Engineer: What surface of the target does the binder cover?

Analyst: The target is an EthD domain-containing protein from an Actinomycetes bacterium. The binder, an 85-residue minibinder, lays its first and fourth helices across a helical stretch and the neighbouring strands. Nothing here is measured in a lab: the structures come from a prediction model, and its interface score decides each outcome.

Engineer: The target sequence is: MTVKVHIWLRRKEGISPEDFREYWVNTHAPISRDGYEHLKGYDIHLVTKVPRDAEAPYDGLAVLTWEDRDGFGADMQSEVAKQGTDDLANFTSASGLLFVEEIPVK

The starting binder, our first template, is: NKKIEKLKQSLLNYVLDNDEEFTAIYERVLKKRKFKNKEELLDYLADEFLDYVKENGYSFKIEEDEEKEAKEFLKFLVKLLFQVQ

This is the structural model for those sequences.
Amino acid sequence: MTVKVHIWLRRKEGISPEDFREYWVNTHAPISRDGYEHLKGYDIHLVTKVPRDAEAPYDGLAVLTWEDRDGFGADMQSEVAKQGTDDLANFTSASGLLFVEEIPVK
Amino acid sequence: NKKIEKLKQSLLNYVLDNDEEFTAIYERVLKKRKFKNKEELLDYLADEFLDYVKENGYSFKIEEDEEKEAKEFLKFLVKLLFQVQ
């Protein structure tokens, strides 16, 4: 059974949206992208527009995919997992992890 | 270490398979106590989770010489799965 997680992120106070993007893409994401032996997918979804009178619940969403729990568990036991989690404080003020089911309807 | 890696995998699977029970522990702890900082909370929750697993995880056993590493991994799992802010 695939393991897919969404990690929502809120931008750290005092950094610009562009600096948030640059750090995530160039510094943070490579930790997981290059370090997790079993990671099969990693997509970044940045909030680019919040419609007038709306407030976004987060500034970006990471979508990570493993083929099964064994690979997920092996990667979560790695030093990479600690490094990635600790790095969040450098560019986020809050984050959360959701386990999700992907249902392709088109 | 293969033995420790297998233990950590069992802990992860058990926490994920018993989410309601661990969520109840988390909520009870937060309702009944105040903590000075995040590390104190994580340490306390890790102890509570460890105690629960030792009493209820019949499919595997945590040996006394494994308890420190089990607790540290459970602390990591608390941080990962139960973000506190």

What does Q83N do in the opening round?

Analyst: It gives a poorer predicted binder. The binder's Gln83, in the loop after helix 4, lies against the target's strand residues Ser95 and Gly96. With asparagine, the model cannot place the binder reliably. The amide is the same but one carbon closer to the backbone, so it may fall short of the strand.

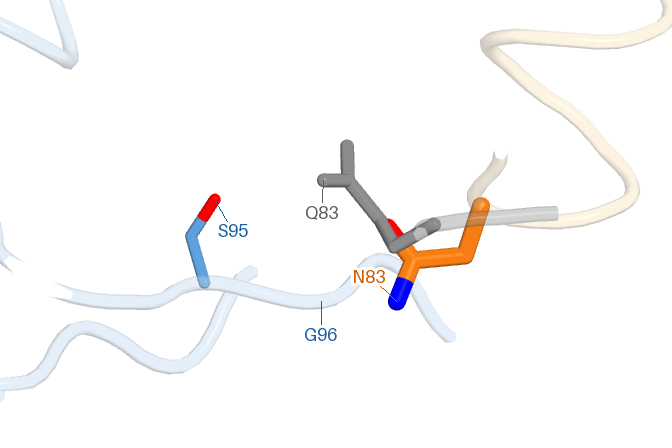
Q83N near the target's Ser95 and Gly96, with the old side chain gray, the new one orange and target residues blue. These views use one predicted model apiece and draw its polar contacts as dashes; the description keeps to bonds found in a majority of the models.

Engineer: How does F76Y, in helix 4, compare?

Analyst: It is inferior by the score. The binder's Phe76 rests on the target's Met76 and Ala81, and the tyrosine version has no dependable docking. The added hydroxyl may be hard to accommodate against those nonpolar side chains.

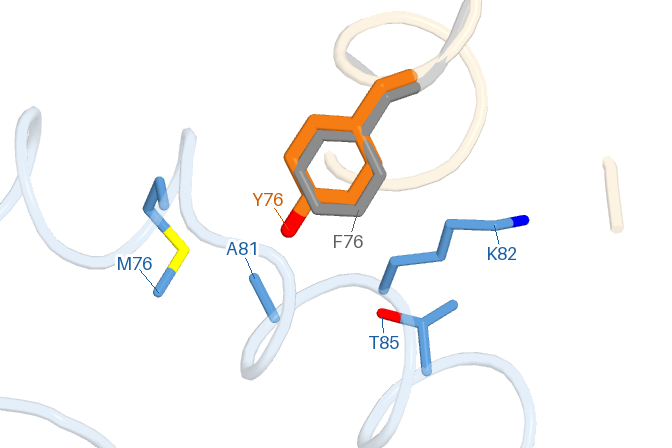
F76Y beside the target's Met76, Ala81, Lys82 and Thr85.

Engineer: And Q9A, in helix 1?

Analyst: That is a poorer predicted binder. The binder's Gln9 hydrogen-bonds to the backbone of the target's Arg69 and touches its Gly73. Alanine has neither the reach nor the polar group for that bond, which may be why the binder's placement becomes uncertain.

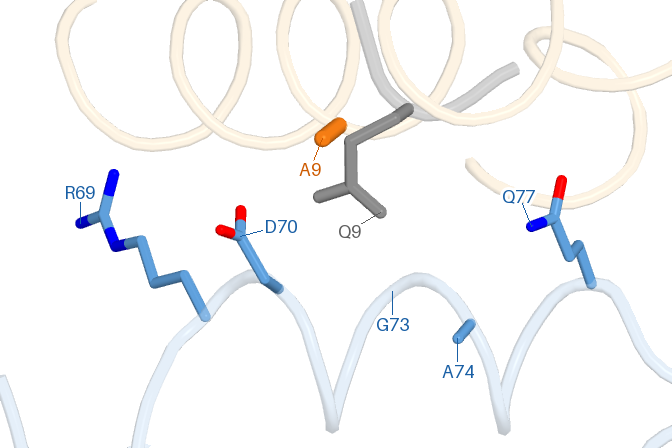
Q9A with the target's Arg69, Asp70, Gly73, Ala74 and Gln77.

Engineer: What comes of L81M?

Analyst: The score is about level, so the template stays. The binder's Leu81, in helix 4, leans on the target's Phe99, whereas the more flexible methionine makes no consistent contact. That suggests this particular contact contributes little.

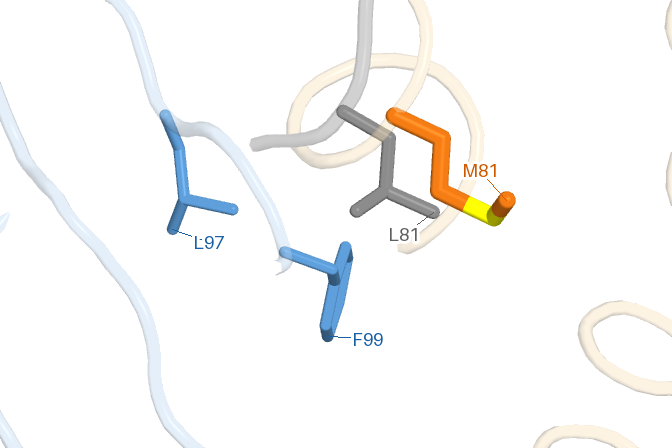
L81M near the target's Leu97 and Phe99.

Engineer: Where does F76W land?

Analyst: Below the template, as a poorer predicted binder. The phenylalanine's fit against the target's Met76 and Ala81 gives way to an unsettled complex. Tryptophan is still aromatic, but its double ring may be too bulky here.

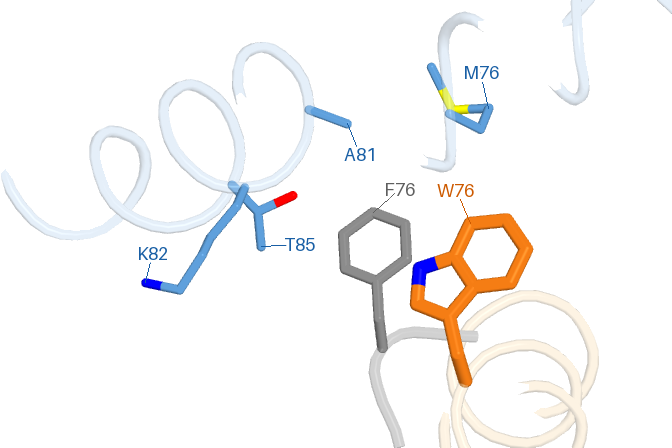
F76W alongside the target's Met76, Ala81, Lys82 and Thr85.

Engineer: And F76L at the same position?

Analyst: By the score it is inferior, and the model finds no arrangement it trusts. Leucine is nonpolar but smaller and branched, and may cover the target's Met76 and Ala81 less well. With tyrosine and tryptophan, this points to a need for phenylalanine's particular shape.

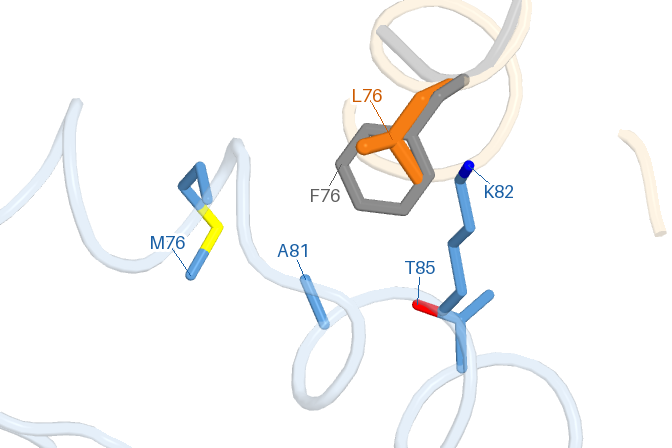
F76L facing the target's Met76, Ala81, Lys82 and Thr85.

Engineer: What happens with L30T, in helix 2?

Analyst: It makes a better predicted binder and becomes the template. Neither leucine nor threonine at binder position 30 keeps any contact with the target, so the interface doesn't explain the gain. A smaller, more polar side chain might affect the binder's own fold, but that is a guess.

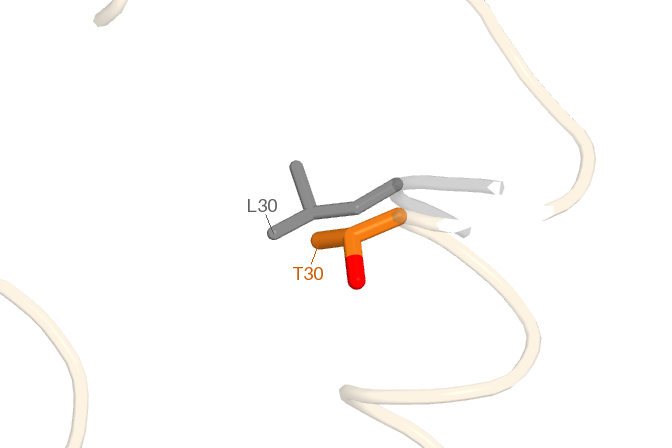
L30T, with no target residue close enough to be drawn.

Engineer: How does L12Y fare on that template?

Analyst: It is far inferior by the score. The binder's Leu12, in helix 1, makes a hydrophobic contact with the target's Phe72. With tyrosine there is no reliable pose, perhaps because a longer, rigid ring with a polar tip doesn't fit where leucine does.

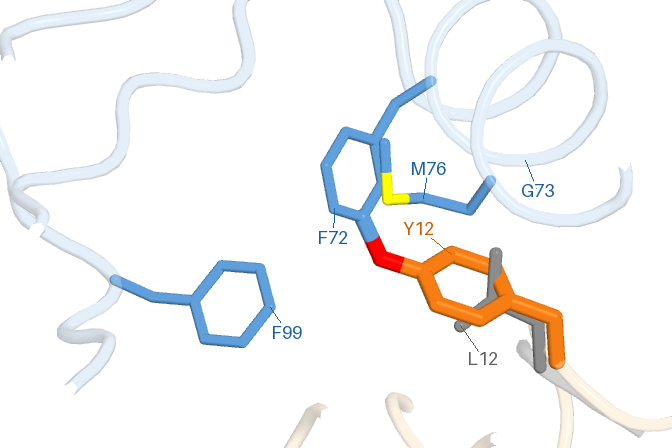
L12Y among the target's Phe72, Gly73, Met76 and Phe99.

Engineer: What about F76Y with Thr30 in place?

Analyst: The result is a much poorer predicted binder. The phenylalanine's packing on the target's Met76 and Ala81 is again replaced by an uncertain placement. The hydroxyl seems unwelcome on both templates.

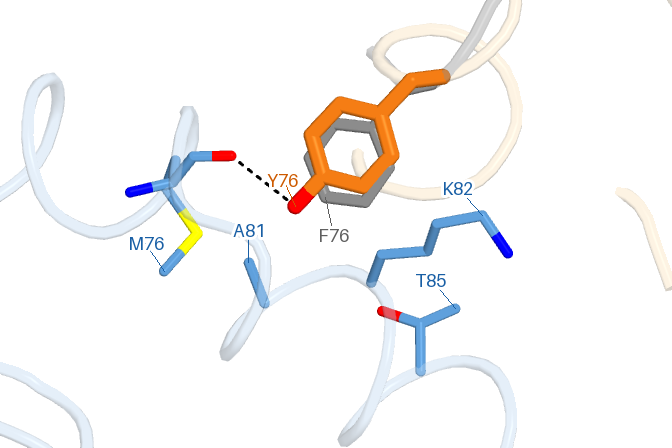
F76Y with the target's Met76, Ala81, Lys82 and Thr85.

Engineer: What does the round with Q9E show?

Analyst: A design far inferior by the score, with no trustworthy docking. Glutamate is about the size of glutamine, but it is charged and cannot donate a hydrogen bond to the backbone of the target's Arg69. Alanine can't either, so the missing donor could explain both results.

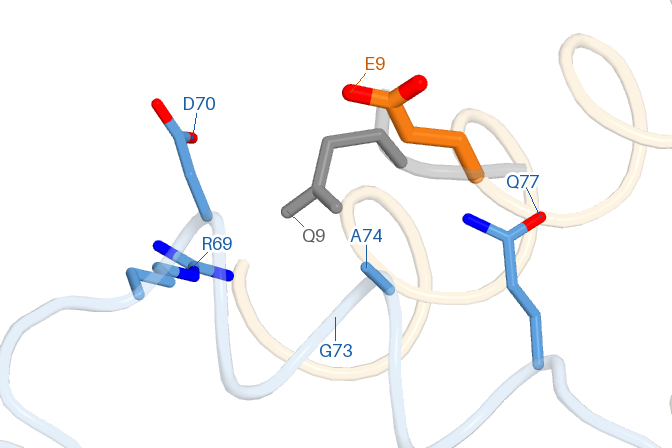
Q9E near the target's Arg69, Asp70, Gly73, Ala74 and Gln77.

Engineer: And F76W on the Thr30 template?

Analyst: It is a far poorer predicted binder. Where phenylalanine sits on the target's Met76 and Ala81, tryptophan again leaves the complex unresolved, consistent with a ring too large for the spot.

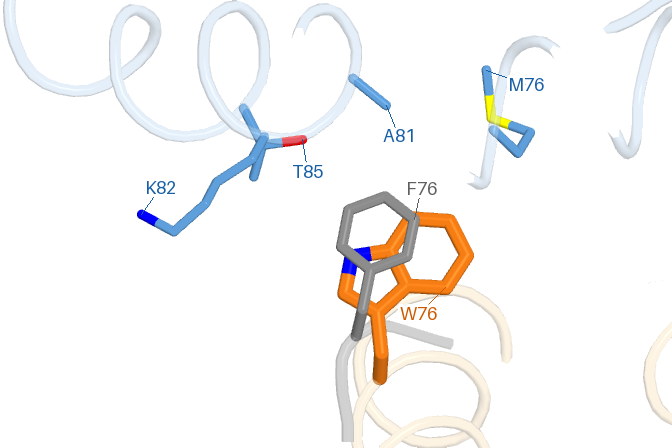
F76W next to the target's Met76, Ala81, Lys82 and Thr85.

Engineer: How does K8L, in helix 1, turn out?

Analyst: It is superior by the score and joins Thr30 in the template. Both lysine and leucine at binder position 8 pack against the target's Gln77. Leucine may suit that contact better because it offers a compact, uncharged surface and favors a helix.

Other contacts shift too. The binder's Phe76 gains the target's Lys82, while binder residues Gln9 and Leu80 lose touch with the target's Gly73 and Met76, respectively. The gain can't be pinned on any one contact.

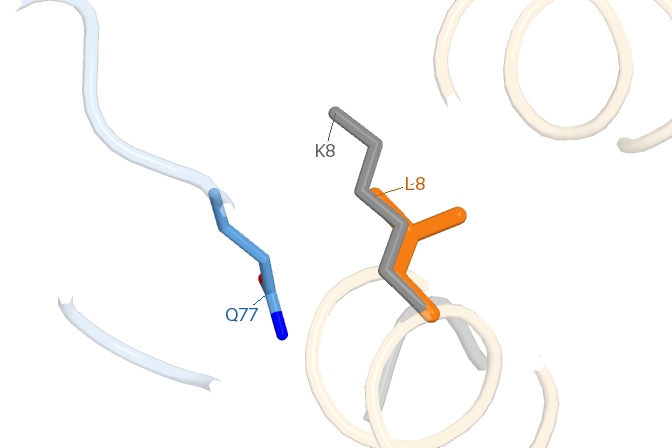
K8L beside the target's Gln77.

Engineer: What is the effect of L80F, in helix 4?

Analyst: It yields a much better predicted binder, and the mutation is carried forward. In the template, the binder's Leu80 reaches only the target's Leu97. Phenylalanine touches the target's Phe72, Met76 and Leu97, so the larger ring appears to fill a hydrophobic space between helix and strand.

The binder's tail also gains contacts: its Gln83 now meets the target's Leu97, and its Gln85 hydrogen-bonds to the target's Thr92.

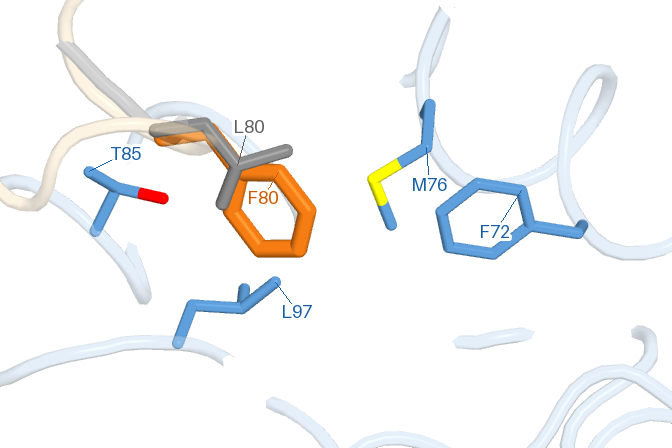
L80F among the target's Phe72, Met76, Thr85 and Leu97.

Engineer: What does I4M do, near the start of helix 1?

Analyst: It is essentially tied by the score, and is not kept. Binder position 4 has no lasting target contact with either side chain, so exchanging one nonpolar residue for another plausibly matters little.

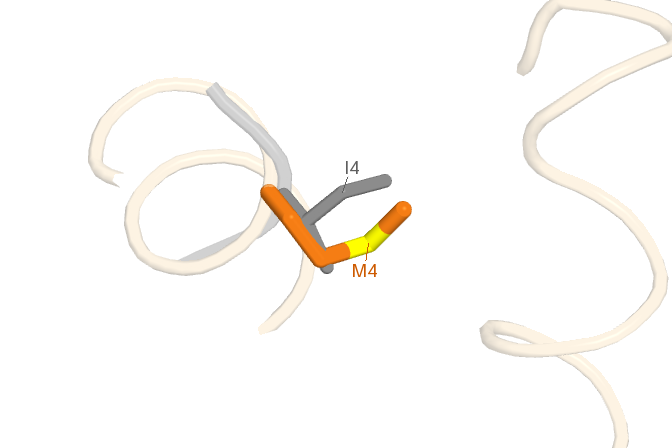
I4M, with no target residue near enough to be shown.

Engineer: And E66Q, in helix 4?

Analyst: It is a comparable predicted binder, so the template is unchanged. The mutation removes a negative charge, but neither glutamate nor glutamine at binder position 66 steadily engages the target.

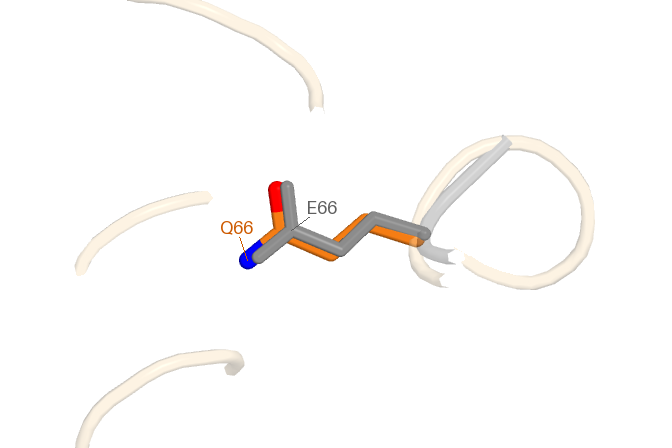
E66Q, with no target residue within drawing range.

Engineer: How does the design do with Q83K?

Analyst: By the score it is far inferior. In this template the binder's Gln83 hydrogen-bonds to the target's Ser95 and packs on Ser95, Gly96 and Leu97. Lysine keeps that packing and adds the target's Ile7 and Leu88, but loses the hydrogen bond.

Bringing a charge among those nonpolar residues is probably costly, despite the wider contact. Taken with asparagine, this suggests the site prefers a neutral amide at glutamine's length.

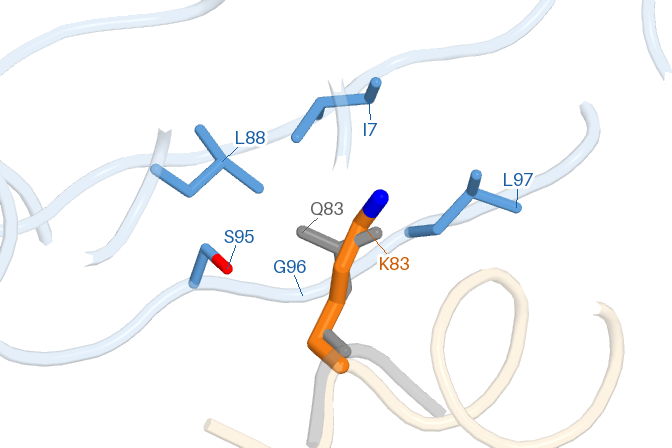
Q83K with the target's Ile7, Leu88, Ser95, Gly96 and Leu97.

Engineer: What about D17N, in helix 1?

Analyst: It gives a poorer predicted binder. The binder's Asp17 forms a salt bridge with the target's Arg69, and asparagine keeps only a hydrogen bond. The binder's Phe73 also loses contact with the target's Met76. Since the two side chains are nearly the same shape, the negative charge is probably what matters.

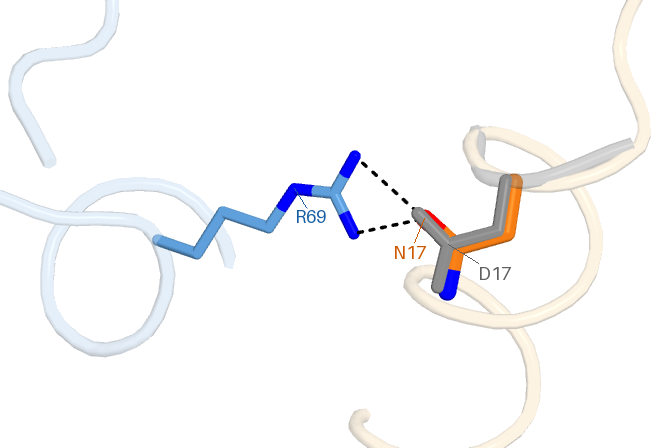
D17N facing the target's Arg69.

Engineer: Which design is best overall?

Analyst: The one carrying L30T, K8L and L80F. It is far superior to the start by the score, and its interface is predicted with confidence. Its sequence is: NKKIEKLLQSLLNYVLDNDEEFTAIYERVTKKRKFKNKEELLDYLADEFLDYVKENGYSFKIEEDEEKEAKEFLKFLVKFLFQVQ

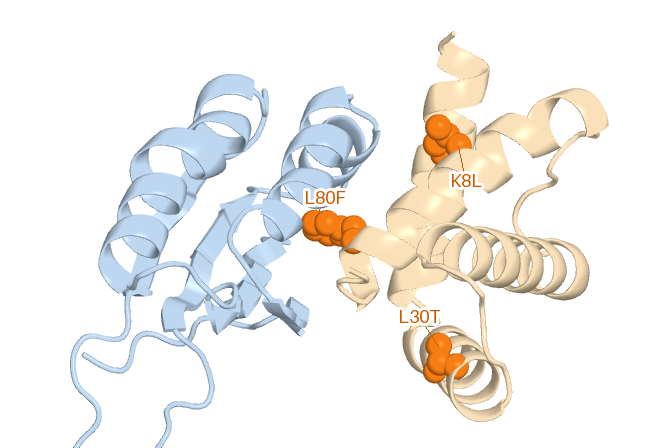
The whole final complex, with the target pale blue, the binder pale orange and the side chains that differ from the start as orange spheres.

Engineer: So what does this target want from a binder?

Analyst: The predictions favor a closely fitted hydrophobic centre. On the binder, that means Phe80 spanning the target's Phe72, Met76 and Leu97, Phe76 on the target's Met76, Ala81 and Lys82, and Leu12 on the target's Phe72. They also prefer leucine to lysine at binder position 8, against the target's Gln77, and threonine at position 30, for reasons the contacts don't reveal.

Around that centre they favor specific polar partners: the binder's Gln9 for the backbone of the target's Arg69, its Asp17 for that arginine's charge, and its Gln83 for the target's Ser95. The binder's Leu16 and Phe73 add packing, and its Lys79 pairs with the target's Asp86, though none of these is varied. Binder positions 4, 66 and 81 tolerate the conservative swaps tried.

The predictions argue against tyrosine at binder position 12, tyrosine, tryptophan or leucine at 76, shortening or charging the glutamines at 9 and 83, and neutralizing Asp17.